Side-chain replacements in a minibinder against a GCN5-related N-acetyltransferase

The starting design is a helical minibinder of 64 residues that lays its first two helices against a GCN5-related N-acetyltransferase from Clostridiales Family XVII Incertae Sedis. None of these binders has been made or assayed, so every structure and every effect on binding is a prediction.

The target sequence, which may be one domain of the protein: MLVRPYRPHQDFRALLDAQCDLYQINFPRFVCTSSFLADQAQRLRVAGRRPLENGIFILDDNGTIAGFVWVAVRMDLQGAYGSVDQVYLWPPYRRQGLGELLMDAAHQFIVQHGLTTARLYVTADNQDAVRLYQRSGYQITRYEMERPMPPAPGR

The starting binder sequence: MTEQEELSSPFVFLLEAASNGNEKVYKELYEIMSEYYETGDIKKAIKKLRKLVKKVEKELKKKR

In silico complex, binder last:
């Protein structure tokens, strides 16, 4: 089992094929459309051309892709940080501690760029991911809260 | 100020300068960072990044 850099020509299709499952896990009502996949394909093409701010790393099991992580350099008014945007393991590789190898690669990318902060968003419903991130040293700093609104009163 | 902070500050500036379609700046930044990834020589990388920042800043002032 080896963690290696993303090779756009070799790995593009596999990462694109994972996008529907990745989003369904994080957004239970998500519907994967051809328009969504076209957008993800474009994002992956951009990342392949801009590797300085897009760290994509592959967990390689003797030629079979077991998982990947996508970390990006982002900026806000407080400065630059590393954003861990996607972490994915194919089903046979889940719940074996392999996600930590991907997180280590993302964090090496962040430190190598001289960044001191890593951030991510995770849906509360994805408890496997929440546990992985807490084991990797993340702390919750904000909650996103939602209220379904009633319809306006009728006449 | 740490060496990591001395690296990231000019790196981020140059990324922002390159994000407006300035392919020349991105290419120069990529060459500096590729050398750094290969050699691990952070002090040389910081020096080269700072020199590129000054070059970019001069070009921005000429456009005003």
């Amino acid at each position: 089992m080896l963690v290696r850099p993303y090779r756009p020509h070799q790995d593009f299709r596999a990462l694109l094929d994972a996008q529907c499952d990745l989003y369904q896990i994080n957004f239970p009502r998500f519907v994967c459309t051809s328009s969504f996949l076209a957008d993800q394909a474009q994002r992956l093409r951009v990342a392949g051309r801009r590797p300085l701010e897009n760290g994509i790393f592959i967990l390689d099991d003797n030629g079979t892709i077991a998982g990947f992580v996508w970390v990006a350099v982002r900026m806000d008014l407080q400065g630059a940080y590393g954003s861990v945007d996607q972490v994915y393991l194919w089903p046979p590789y889940r719940r074996q501690g392999l996600g930590e190898l991907l997180m280590d690669a993302a964090h090496q990318f962040i430190v190598q760029h001289g960044l001191t902060t890593a951030r991510l968003y995770v849906t509360a419903d994805n408890q496997d991911a929440v546990r992985l991130y807490q084991r990797s040293g993340y702390q919750i700093t904000r909650y996103e809260m939602e209220r379904p609104m009633p319809p306006a009163p009728g006449r | 100020m740490t060496e990591q902070e001395e690296l990231s500050s000019p790196f981020v500036f140059l990324l922002e300068a390159a994000s407006n379609g300035n392919e020349k700046v991105y290419k120069e930044l990529y060459e500096i960072m590729s050398e750094y990834y290969e050699t691990g020589d952070i002090k040389k990388a910081i020096k080269k990044l700072r020199k590129l920042v000054k070059k970019v800043e001069k070009e921005l002032k000429k456009k005003r």

In the binder's first helix, Gln4, Leu7 and Ser8 meet target His113 and Gly114, where a helix gives way to a loop. Binder Phe11 spans target Leu52 and His113, while binder Val12, Leu15 and Glu16 cover a patch of target strand residues, Val73, Met75 and Ala80. In the binder's second helix, Tyr26, Leu29, Tyr30 and Met33 gather around Leu52 in a target loop, and binder Tyr37 reaches target Gln112 and His113. Each candidate is built from the best design so far, called the parent, and compared with it.

The first candidate changes binder Ser8 to Asp and Glu16 to Lys. Ser8 rests on target Gly114 and hydrogen-bonds to its backbone, while Glu16 lies against target Met75. Predicted affinity falls sharply, and no reliable bound arrangement emerges. A carboxylate may be hard to accommodate so near the target backbone, but the two replacements cannot be separated here.

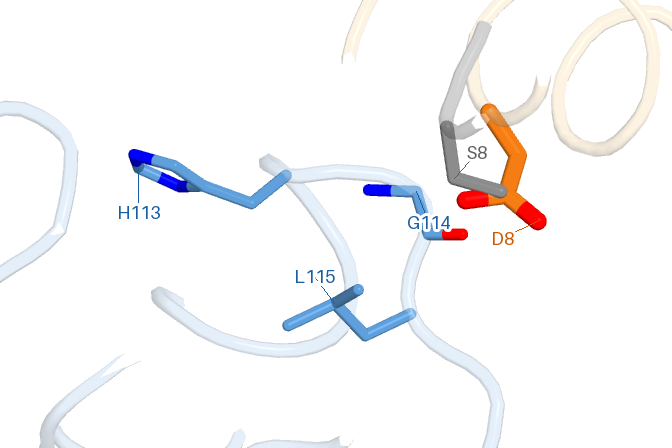
Binder Ser8 to Asp beside target His113, Gly114 and Leu115, with the old side chain gray, the new one orange and the target residues blue. Throughout, dashed lines are the polar contacts of just the one model drawn; the text goes by what most predictions agree on, which may be fewer bonds.

Next, binder Arg64, which has no lasting contact with the target, goes to Gln. The replacement is predicted to be tolerated, with about the same affinity, and the parent stays. Gln64 finds no steady partner either, so the tip of the chain probably matters little.

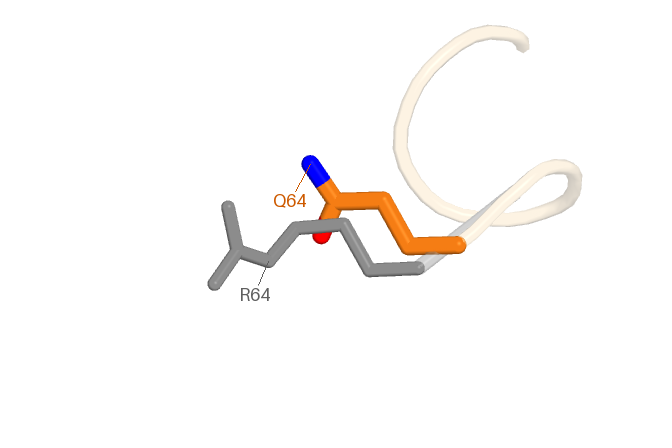
Binder Arg64 to Gln, with no target residue near enough to draw.

Changing binder Phe11 to Glu alters the side chain that touches target Leu52 and His113. This candidate is far less likely to bind, by the model, and its position on the target becomes uncertain. The site probably needs a nonpolar group, since shielding a charge from water is costly.

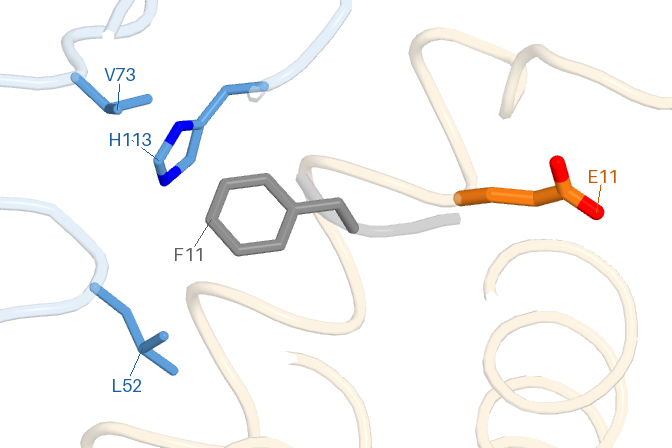
Binder Phe11 to Glu, overlaid on the parent's pose, with target Leu52, Val73 and His113.

Binder Tyr26 lies against target Arg50 and Leu52, and hydrogen-bonds to the target's Leu52 backbone and Glu53. With Tyr26 changed to Gln, the candidate comes out far behind in the prediction and lacks a well-defined complex. Glutamine can form hydrogen bonds, but presumably cannot match the reach and broad surface of tyrosine.

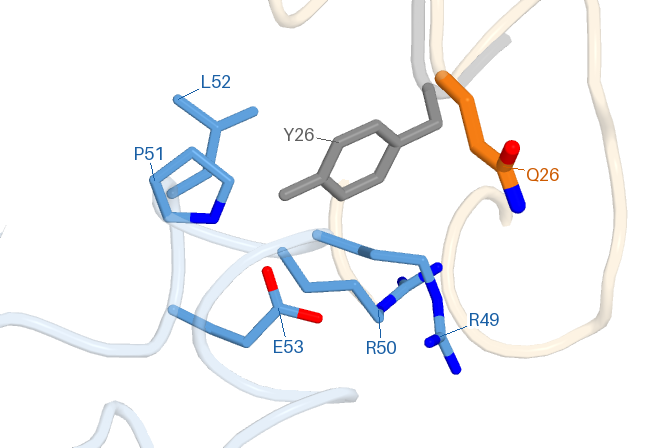
Binder Tyr26 to Gln, overlaid on the parent's pose, with target Arg49 through Glu53.

Another candidate combines Gln4 to Phe with Ser8 to Thr, at two binder positions that touch target Gly114. Predicted affinity falls, and the binder cannot be placed with confidence. Both replacements add bulk near the target loop, so crowding by either is plausible.

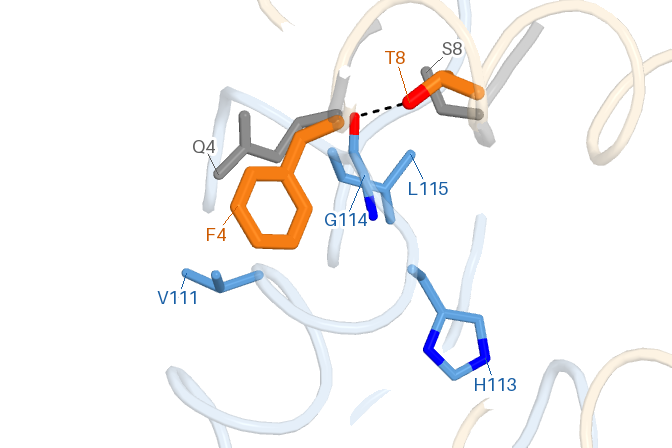
Binder Ser8 to Thr and Gln4 to Phe near target Val111, His113, Gly114 and Leu115.

Binder Leu7 and Ser8 sit against target His113 and Gly114, respectively. Changing Leu7 to Trp and Ser8 to Tyr is expected to reduce affinity greatly. There is no dependable complex to inspect, but two large rings could hold the helix away from the target.

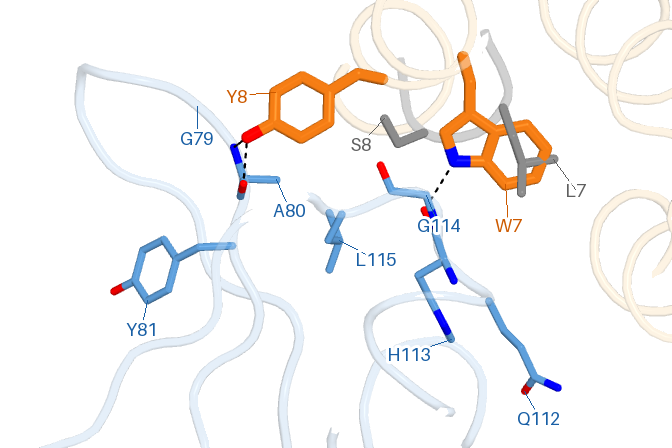
Binder Ser8 to Tyr and Leu7 to Trp, with target Gly79 through Tyr81 and Gln112 through Leu115.

The next pair in the binder is Leu15 to Tyr and Tyr30 to Ile. Leu15 contacts target Glu53 and Val73, and Tyr30 covers target Pro51 and Leu52. The pair is predicted to be severely damaging, and the binding mode is unresolved. Tyrosine may be too large for the first site, or isoleucine may cover too little of the second.

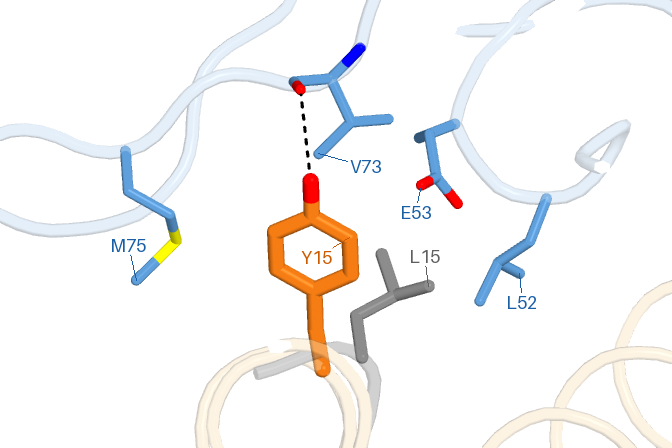
Binder Leu15 to Tyr among target Leu52, Glu53, Val73 and Met75.

Binder Tyr26, the hydrogen-bond partner of target Leu52 and Glu53, now goes to Phe. Predicted affinity drops steeply, with no trustworthy placement on the target. Only the hydroxyl has been removed, which suggests that its hydrogen bonds are central to holding this loop.

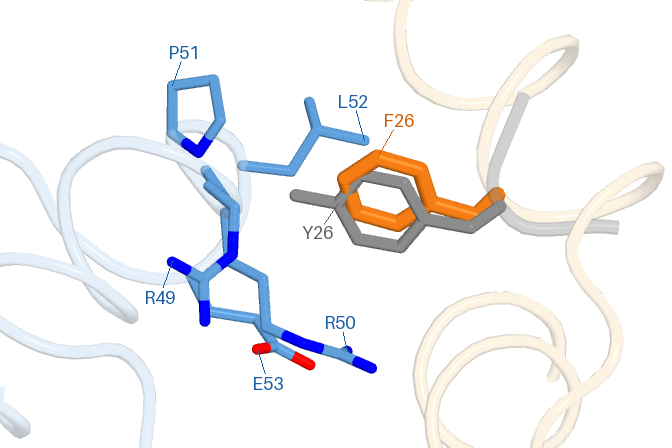
Binder Tyr26 to Phe beside target Arg49 through Glu53.

Binder Leu7 to Ile is then paired with Tyr36 to Phe. Leu7 leans on target His113, whereas Tyr36 only grazes target Gln112. The candidate comes out behind in the prediction. Ile7 meets target Gly114 instead of His113, and Phe36 keeps the same faint contact. The shifted packing of the beta-branched isoleucine may be responsible, though that replacement is not tested alone.

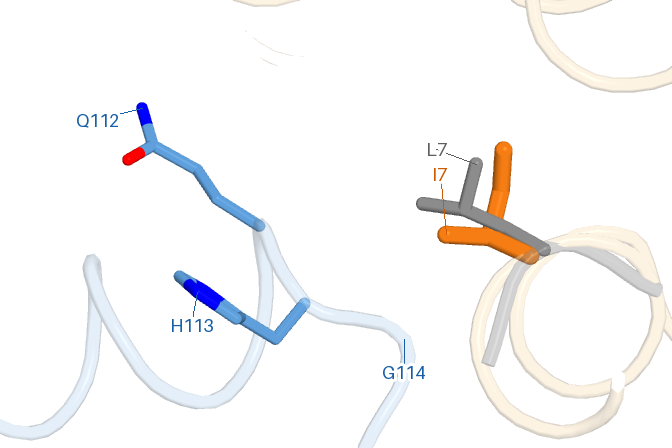
Binder Leu7 to Ile near target Gln112, His113 and Gly114.

Binder Tyr37 rests against target Gln112 and His113 and hydrogen-bonds to the histidine. Changing Tyr37 to Asp makes binding much less likely, by the model, and leaves the complex ill-defined. A short, charged side chain probably cannot supply the nonpolar surface that suits the end of this target helix.

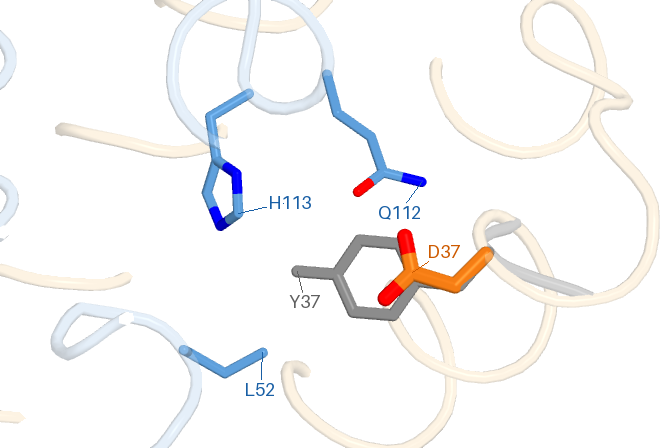
Binder Tyr37 to Asp, overlaid on the parent's pose, with target Leu52, Gln112 and His113.

The following candidate changes binder Leu15 to Lys, at the contact with target Glu53 and Val73. The replacement is expected to reduce affinity, and no clear docking results. Lysine could in principle pair with the glutamate, but a compact nonpolar group against the valine seems to be worth more.

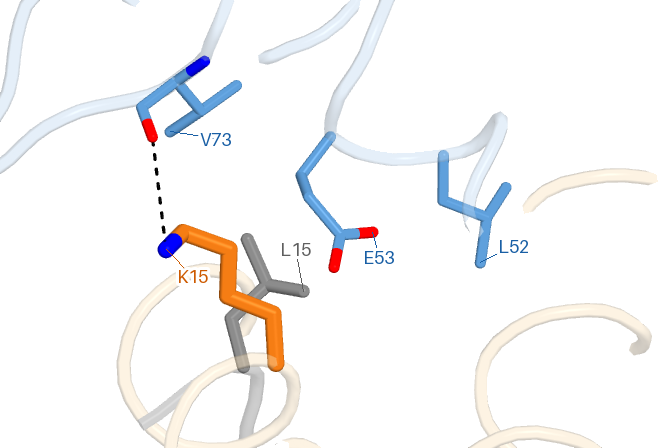
Binder Leu15 to Lys beside target Leu52, Glu53 and Val73.

Binder Gln4 to Asp comes together with Leu15 to Phe. The glutamine touches target Gly114, and the leucine touches target Glu53 and Val73. Predicted affinity falls a long way, and the new contacts cannot be read reliably. An aromatic ring may fit poorly at binder position 15, although the new charge at position 4 could equally be responsible.

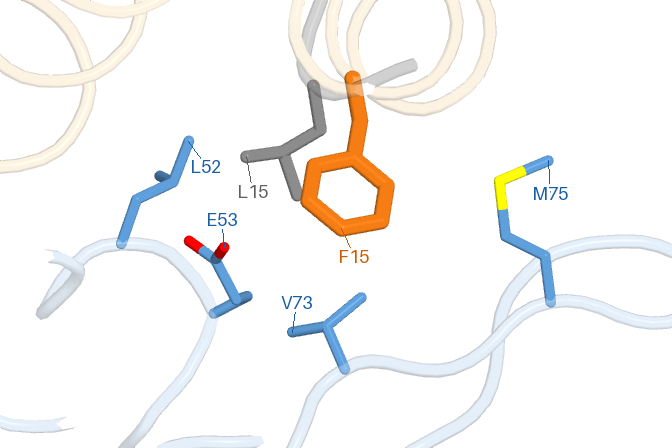
Binder Leu15 to Phe among target Leu52, Glu53, Val73 and Met75.

Changing binder Ser8 to Gly removes the side chain that touches target Gly114 and bonds to its backbone. Predicted affinity rises, and this candidate becomes the parent. Gly8 only brushes target His113 and Gly114, but binder Gln4 gains a hydrogen bond to the backbone of target Leu115, and binder Tyr26 now also presses against target Glu53. Although glycine usually costs a helix some stability, here it may let the binder settle into a better fit.

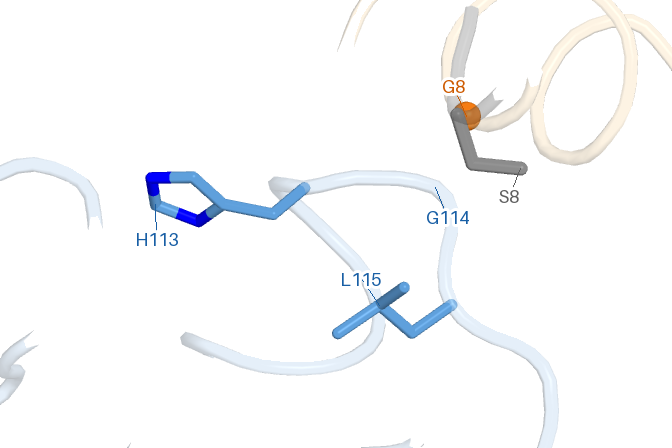
Binder Ser8 to Gly opposite target His113, Gly114 and Leu115.

On this parent, binder Leu29, one of the residues around target Leu52, goes to Pro. The replacement is predicted to be highly damaging, and no convincing complex forms. Proline lacks the backbone amide hydrogen that a helix uses, so it probably distorts the second helix as well as removing a nonpolar contact.

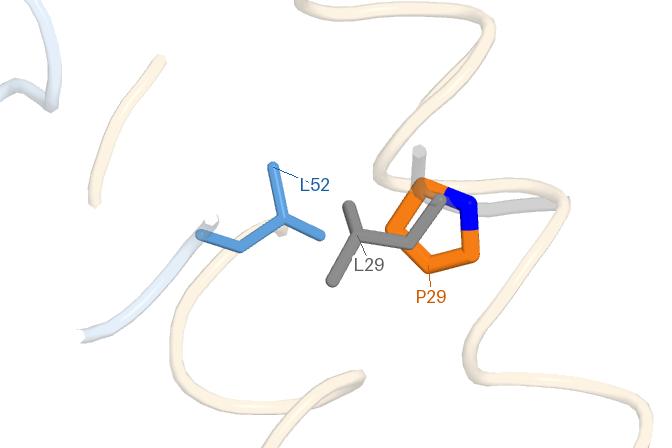
Binder Leu29 to Pro, overlaid on the parent's pose, with target Leu52.

Glu57 sits in the binder's third helix and makes no persistent contact with the target. With Glu57 changed to Lys, the candidate comes out ahead in the prediction, and Lys57 is carried forward alongside Gly8. The lysine has no steady target partner either, so the contacts do not explain the gain.

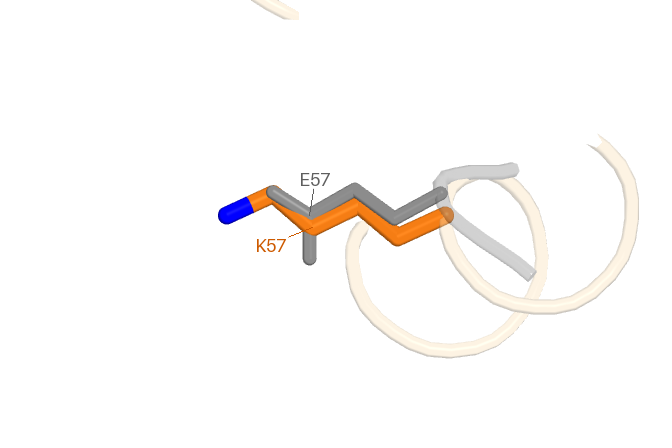
Binder Glu57 to Lys, with no target residue close enough to show.

Binder Tyr26 to Phe is tried on the new parent, where the tyrosine touches target Arg50, Leu52 and Glu53 and hydrogen-bonds to the latter two. The candidate is far less likely to bind, by the model, and its placement is uncertain. The hydroxyl appears to matter in this background too.

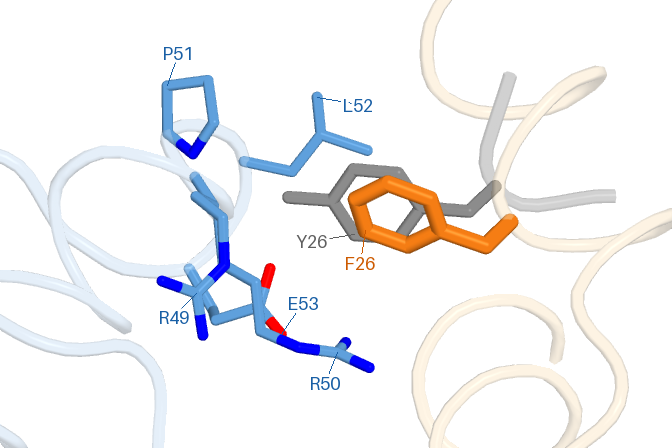
Binder Tyr26 to Phe with target Arg49, Arg50, Pro51, Leu52 and Glu53.

Binder Gly8, in light contact with target His113 and Gly114, next goes back to Ser. Predicted affinity falls sharply. Serine regains its contact and backbone hydrogen bond with target Gly114, but packing is lost between binder Tyr26 and target Glu53, and between binder Tyr37 and target His113. Even a small side chain here seems to shift the binder, so that a local hydrogen bond comes at the expense of fit elsewhere.

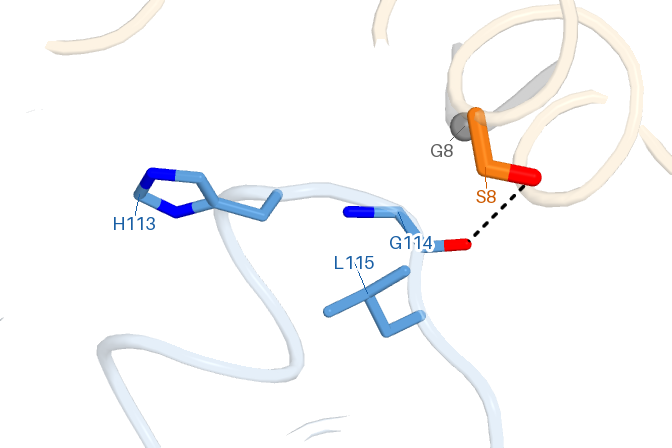
Binder Gly8 to Ser opposite target His113, Gly114 and Leu115.

Changing binder Leu7 to Met puts a longer, more flexible side chain at the contact with target His113. This is expected to reduce affinity. Met7 keeps that contact and also reaches target Gly114, so lost contacts do not account for the result. The cost of ordering a flexible chain, or crowding at the target loop, may contribute.

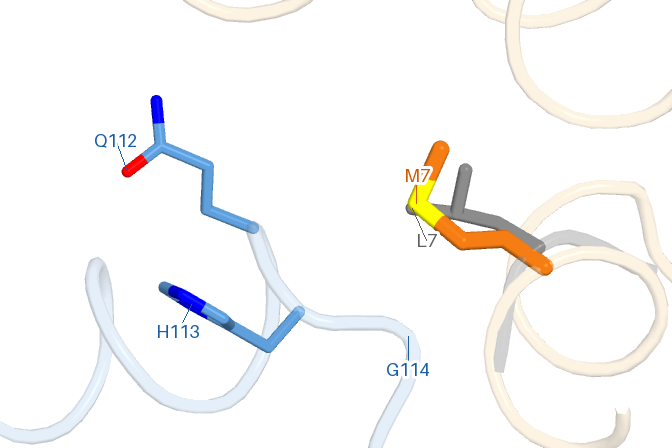
Binder Leu7 to Met near target Gln112, His113 and Gly114.

Another candidate joins binder Glu16 to Lys with Tyr37 to Ile. Glu16 lies on target Met75, while Tyr37 touches target Gln112 and His113 and hydrogen-bonds to the latter. The pair is predicted to be advantageous, and both replacements are kept. Lys16 still lies on target Met75, Ile37 touches only target Gln112, and binder Phe11 loses its contact with target Leu52. These contacts offer no clear reason for the gain, and neither replacement can take the credit alone. The result does suggest that the Tyr37 hydrogen bond is dispensable, and that Asp8 was the likelier problem when Lys16 first appeared.

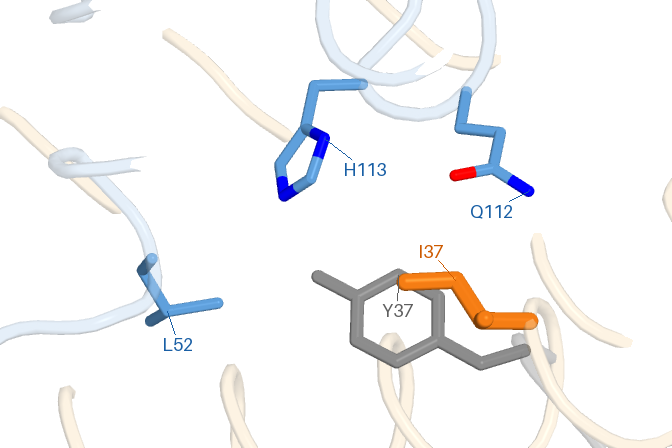
Binder Tyr37 to Ile with target Leu52, Gln112 and His113.

That candidate is the best design overall. It carries Ser8 to Gly, Glu16 to Lys, Tyr37 to Ile and Glu57 to Lys, and it comes out far ahead of the start in the prediction, with a confidently modelled interface.

Its sequence: MTEQEELGSPFVFLLKAASNGNEKVYKELYEIMSEYIETGDIKKAIKKLRKLVKKVKKELKKKR

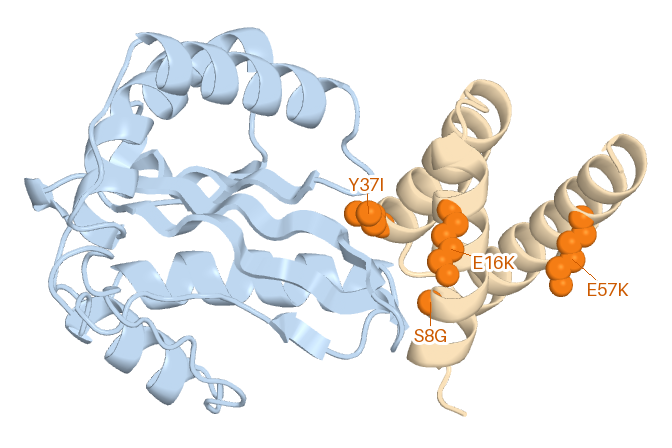
The whole final complex, with the target pale blue, the binder pale orange and the side chains that differ from the start as orange spheres.

At the target loop from Arg50 to Glu53, the predictions favor a tyrosine at binder position 26, with both its ring and its hydroxyl. Binder Leu29, Tyr30 and Met33 add nonpolar cover for target Leu52, and binder Glu23 forms a salt bridge with target Arg50 in the final model. Binder Val12 and Leu15 supply aliphatic packing on the target strands, with Lys16 alongside.

Around target His113 and Gly114, the predictions favor glycine at binder position 8, flanked by Leu7 and Phe11, with binder Gln4 bonding to the backbone of target Leu115. Binder position 37 appears to need nonpolar surface against target Gln112, and isoleucine serves, at least together with Lys16. Away from the interface, binder Lys57 is favored for reasons that remain unclear. The changes to avoid in the binder, by the model, are any of the tested side chains at position 8, charge at 11, 15 or 37, proline at 29, loss of the hydroxyl at 26, methionine at 7 and, less certainly, aromatic rings at 15.